The target is an RT0821/Lpp0805 family surface protein from Roseibium, possibly a single domain of it: MQVGTDDLKTPTILTGSIPSAADEAYTDLSVEDRQSIAKNFDTLDKDLASGAGLDDLKLPWLNGISGNSGTISEINSTAFTQTGCLGFKTTANTISGIKLYSGTACRDITQKFAVTALTVSDA

The starting design is a 64-residue minibinder: SSEDEIYERIIKILREILAYLDDELIEALKSGDKKEAKLISYAMPIIAFYIEYLEEILRERRNQ

A model of the two together, with the target as the first chain:
Amino acid sequence: MQVGTDDLKTPTILTGSIPSAADEAYTDLSVEDRQSIAKNFDTLDKDLASGAGLDDLKLPWLNGISGNSGTISEINSTAFTQTGCLGFKTTANTISGIKLYSGTACRDITQKFAVTALTVSDA
Amino acid sequence: SSEDEIYERIIKILREILAYLDDELIEALKSGDKKEAKLISYAMPIIAFYIEYLEEILRERRNQ
């Protein structure tokens, strides 16, 4: 008798929001910080279609709860059609100092972006 | 309208300033100039939000 259907594997890509193994930088910023960053990408539909000028955009974020803020730059959409993800850099202005991060934001099935990875970036 | 052109000129100038400040921020971070990096990094989102504000005003004027 063979009842060996290993059919229940939850694909991790369905959530896309699960933090990667490099999550120390990811957790430096609160959920609200990361949401403030990600909402900028939800407004880029026209720019994503054209591709022009994305790497020249400088987009601000502010978390009104924490007072943390920053500027998103170097948005890279070259893999977006295949992965649903954008690359970016952002500063983060926090009480503990100023850091530059490299990150990834991915659009989920609800068409909203979430930050899925952050690492401390070299300048 | 000529008022719309003024908004567009201001936005263009502010975007050029923002691009310049981003280059200066990277240089300040590379050189370890913490005072300059702090001044620039806190100023940039303020300028970028003001650009967004002006863009919203321009959109509202064009929808009348």

The site is mostly β-strand, with adjoining loops. The binder's first helix lies against target K58 and A123, and its second crosses target P60, W61, L62, T71, N93 and I98. All structures and binding effects here are predicted by computer, not measured in a lab. Each trial mutates the best design so far, the parent, and is compared with it.

Trial 1, the K30->M/A48->L variant, shows much poorer predicted binding. In the parent, K30 on helix 1 rests against target A123, and A48 on helix 2 against target P60. Leucine may be too bulky there, but the variant has no reliable docking, and either mutation could be responsible.

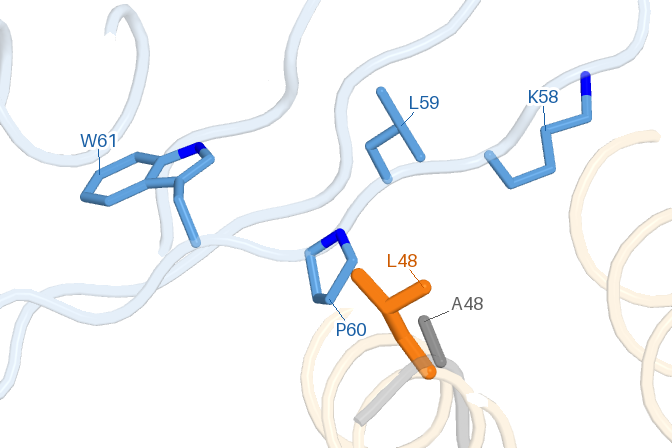
A48->L overlaid on the parent's pose near target K58, L59, P60 and W61, with the old side chain gray, the new one orange and target residues blue. Here and below, any dashes link polar atoms that lie close in one sampled model; the text counts only contacts that most of the models share.

In trial 2, introducing K38->E/Y42->I is predicted to lower binding. These helix 2 residues originally touch target I98 and N93, respectively. One mutation reverses a charge and the other removes a ring that can hydrogen-bond, but with the variant's placement uncertain, their effects can't be separated.

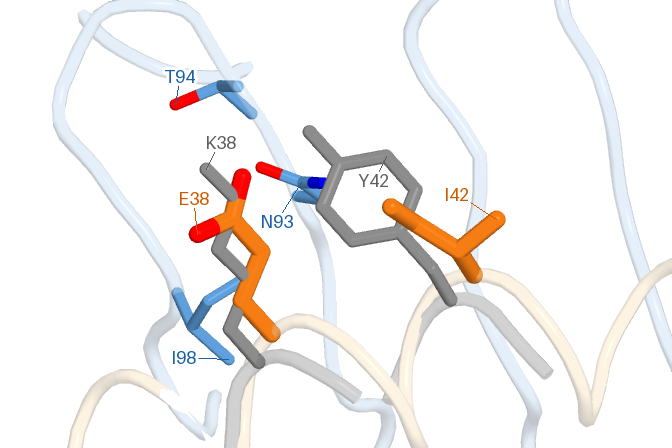
K38->E/Y42->I beside target N93, T94 and I98.

Trial 3 applies A37->M/E52->S and yields a far looser binder in the model. Binder A37 only grazes target I98, while E52 leans on target P60. Crowding from methionine or lost reach from serine could matter, though there is no dependable complex to check.

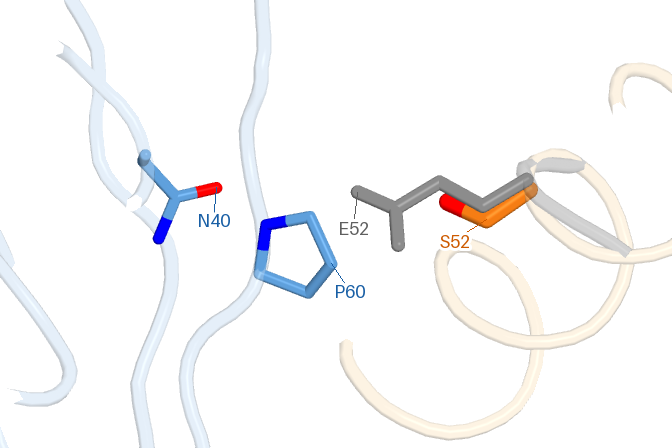
E52->S overlaid on the parent's pose near target N40 and P60.

With F49->Y/E52->N in trial 4, predicted binding worsens sharply. The parent's F49 sits against target P60, W61 and L62, a greasy patch where an added hydroxyl may lack a partner. Asparagine also shortens the side chain facing target P60, and no convincing pose emerges.

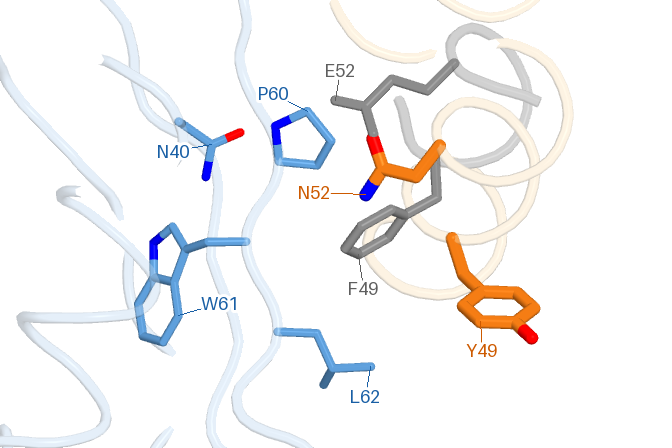
F49->Y/E52->N beside target N40, P60, W61 and L62.

Carrying Y42->D/F49->Y in trial 5, the binder is predicted to be severely impaired. Aspartate replaces the ring against target N93, and the docking is again unreliable. Both variants with Y49 fare badly, which casts suspicion on the hydroxyl without isolating it.

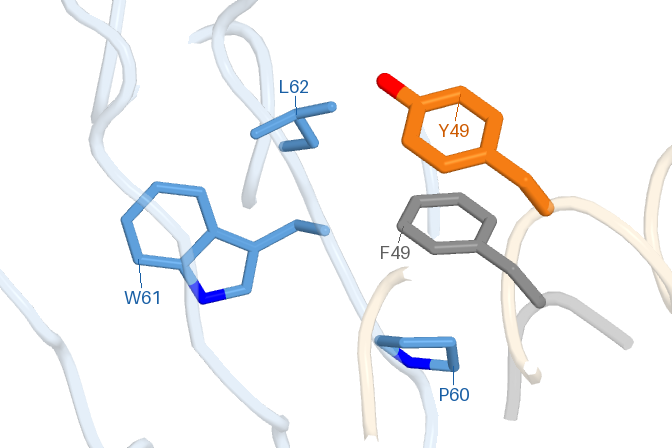
F49->Y beside target P60, W61 and L62.

Trial 6 is D22->Q, and the computed verdict is stabilizing for binding. On helix 1, D22 forms a salt bridge with target K58. The longer, neutral glutamine still touches K58 and also hydrogen-bonds to the target's T71 backbone and to S73 and T91, so its reach into these polar strands probably explains the gain.

The binder shifts as well. Its L18 moves from target K58 to P60, A19 settles against K58, and D23 takes over the salt bridge. Binder K38 leaves target I98, and S41 loses its backbone hydrogen bond to target N93. This variant becomes the parent.

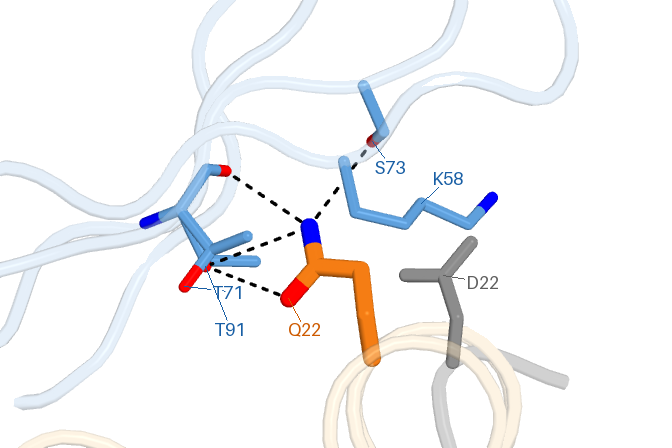
D22->Q among target K58, T71, S73 and T91.

Trial 7, the Q22->D/L25->H/A48->G variant, shows far poorer predicted binding, with no trustworthy pose. It removes the glutamine, puts a polar ring where L25 packs against target T91 and I98, and takes away the methyl facing target P60. Each is a plausible cost.

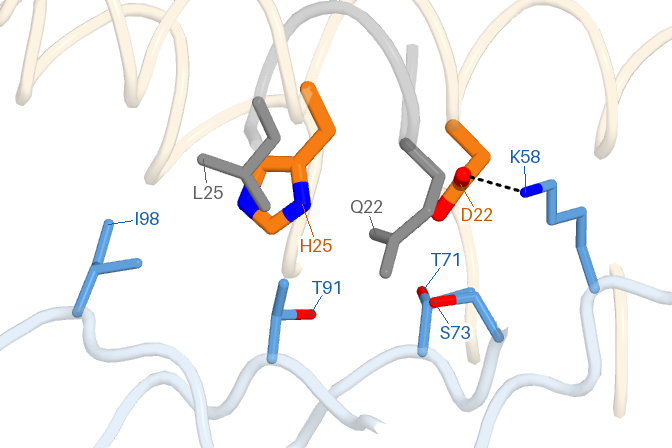
Q22->D/L25->H near target K58, T71, S73, T91 and I98.

In trial 8, introducing M44->E/P45->G is expected to raise binding. M44 simply rests on target T71, whereas glutamate hydrogen-bonds to it, a natural match for a threonine hydroxyl. P45 touches target S69, and glycine makes no lasting contact. The new bond may help, as may removing a mid-helix proline. Both mutations carry forward.

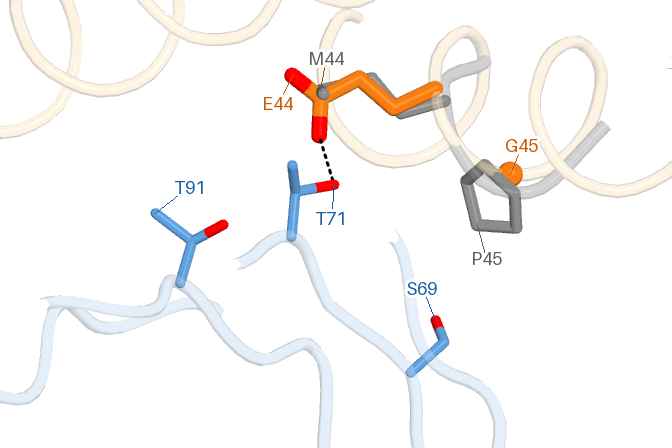
M44->E/P45->G beside target S69, T71 and T91.

Trial 9 applies L18->I/S41->A and yields a tighter binder in the model. Isoleucine keeps leucine's contact with target P60. S41 touches target I98, while the nonpolar, helix-friendly alanine fits against both I98 and N93. Elsewhere, binder F49 gains contact with target L62, and E52 forms a salt bridge with target K39. Neither mutation can take sole credit, and both are kept.

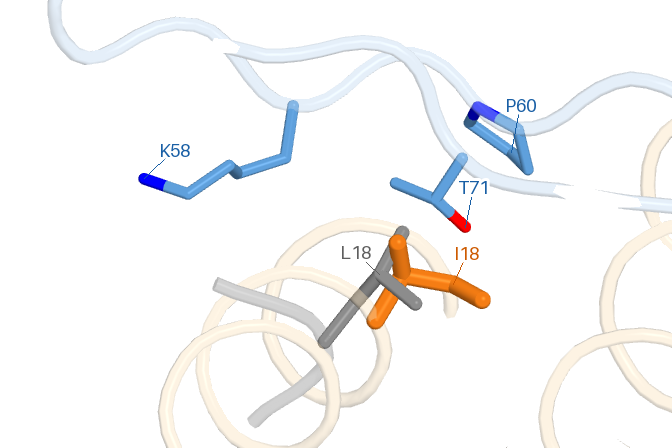
L18->I near target K58, P60 and T71.

With I26->R/E44->H in trial 10, predicted binding worsens greatly. The parent's I26 makes a hydrophobic contact with target L100, an awkward spot for a charge, and histidine may not reproduce E44's bond to target T71. The docking is too uncertain to tell which matters.

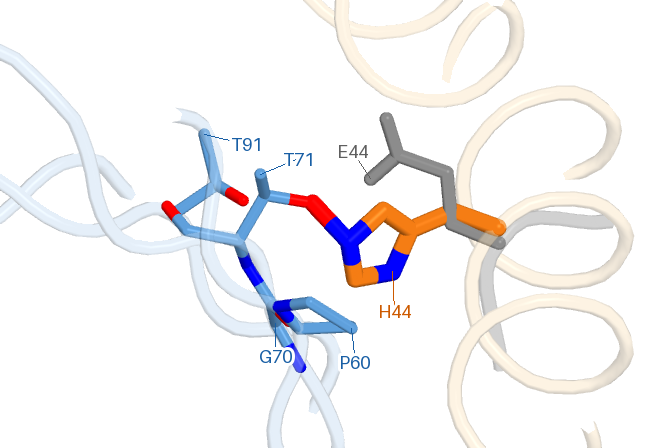
E44->H near target P60, G70, T71 and T91.

Carrying Q22->Y/A41->T/E52->G in trial 11, the binder is heavily impaired in predicted binding. Tyrosine hydrogen-bonds to target S73 but loses glutamine's bonds to T91 and the T71 backbone. Threonine keeps alanine's contacts and adds a bond to target N93, while glycine gives up the salt bridge to target K39. The new bonds apparently don't offset the losses.

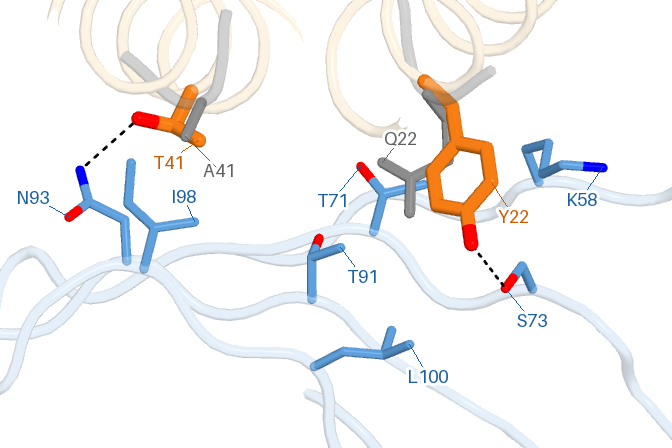
Q22->Y/A41->T among target K58, T71, S73, T91, N93, I98 and L100.

Trial 12 is A41->D, and the computed verdict is strongly destabilizing for binding. Aspartate still touches target N93 and I98 and even hydrogen-bonds to N93, but binder F49 loses target L62 and E52 loses target K39. A larger, charged group against I98 probably unsettles helix 2, so an extra hydrogen bond isn't automatically a gain.

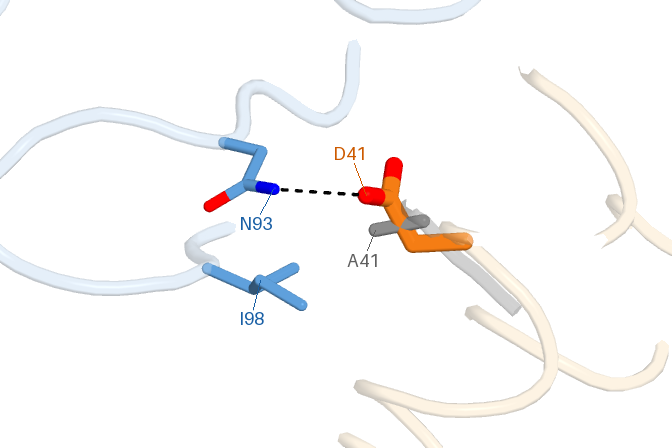
A41->D beside target N93 and I98.

Trial 13, the R15->E/L29->K/E44->Q variant, shows much poorer predicted binding and can't be placed reliably. In the parent, R15 only brushes target K58, L59 and P60, L29 packs against target I98, and E44 bonds to target T71. Lysine beside I98 looks unfavorable, though the charge changes at 15 and 44 could also contribute.

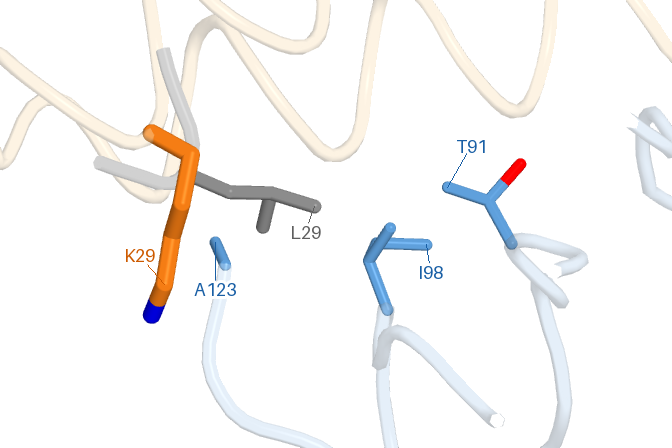
L29->K overlaid on the parent's pose near target T91, I98 and A123.

In trial 14, introducing Y7->I/K34->E/Y42->D is predicted to raise binding. Positions 7 and 34 have no persistent target contact before or after. Y42 by now hardly reaches target N93, whereas aspartate hydrogen-bonds to it, and binder K38 gains a bond to N93 too. That polar pairing is the likeliest explanation, although it isn't isolated. Y42->D also appeared in trial 5, but with F49->Y and a different parent. All three mutations carry forward.

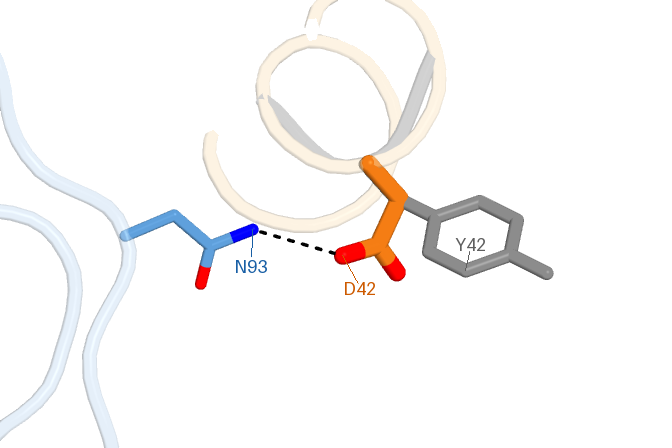
Y42->D beside target N93.

Trial 15 applies L25->R and yields a far looser binder in the model, with no credible docking. Leucine covers target T91 and I98, and burying a long, charged side chain there is probably costly. This single mutation also fits the earlier result with histidine.

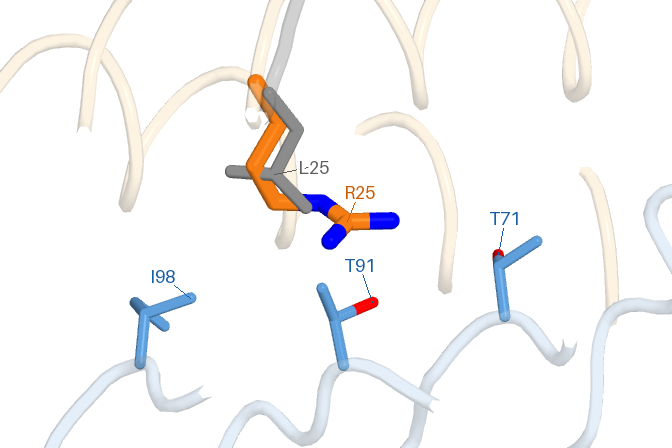
L25->R overlaid on the parent's pose near target T71, T91 and I98.

With Y53->R in trial 16, predicted binding holds about level. Neither side chain at this helix 2 position stays in touch with the target, which presumably explains the tolerance. The parent is retained.

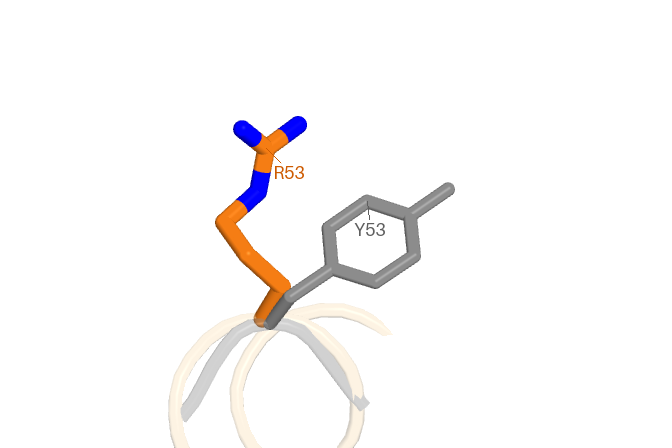
Y53->R, with no target residue close enough to draw.

Carrying K30->L/A48->P in trial 17, the binder is predicted to be greatly impaired. Leucine gives up lysine's contact with target A123 and only skims L100 and D122. Proline presses on target P60, which alanine barely reaches, and Q22 regains a bond to the target's T71 backbone. However, binder K38, A41 and D42 all let go of target N93, possibly because proline distorts helix 2.

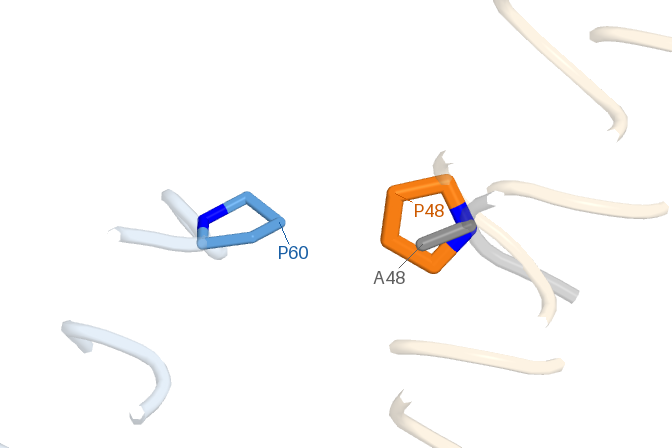
A48->P beside target P60, with the parent overlaid on the new pose.

The best design overall comes from trial 14 and carries Y7->I/L18->I/D22->Q/K34->E/S41->A/Y42->D/M44->E/P45->G. It has a confidently modelled interface and far better predicted binding than the start: SSEDEIIERIIKILREIIAYLQDELIEALKSGDEKEAKLIADAEGIIAFYIEYLEEILRERRNQ

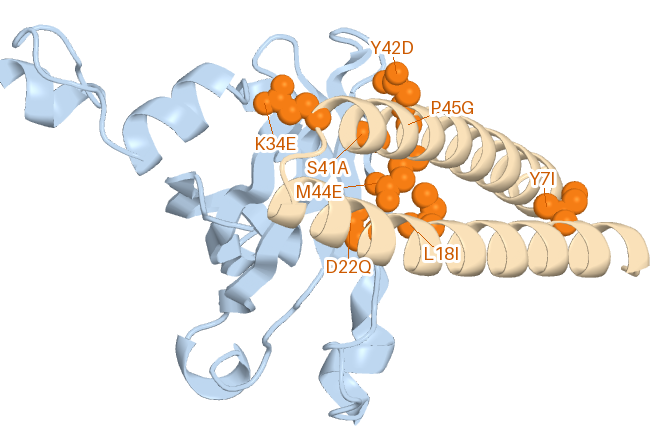
The final complex, with the target pale blue, the binder pale orange and side chains that differ from the start as orange spheres.

For this target, the predictions favor hydrophobic packing with a few well-placed polar groups. On helix 1, that means aliphatic side chains: I18 on target P60, A19 on K58, L25 on T91 and I98, I26 on L100, and L29 on I98. Position 22 does best with glutamine, which lies against target K58 and T71 and bonds to T91, while binder K30 rests on target A123.

On helix 2, the predictions favor a small, nonpolar A41 against target N93 and I98, with K38 and D42 hydrogen-bonding to N93. Binder E44 bonds to target T71, and F49 supplies a nonpolar ring for target L62.

The clearest things to avoid are arginine at binder position 25 and aspartate at 41, each strongly unfavorable alone in the model. Charges at 26 or 29, tyrosine at 49, and replacing K30, E44, A48 or E52 also look risky, but those appear only in combinations, so the evidence against each is weaker.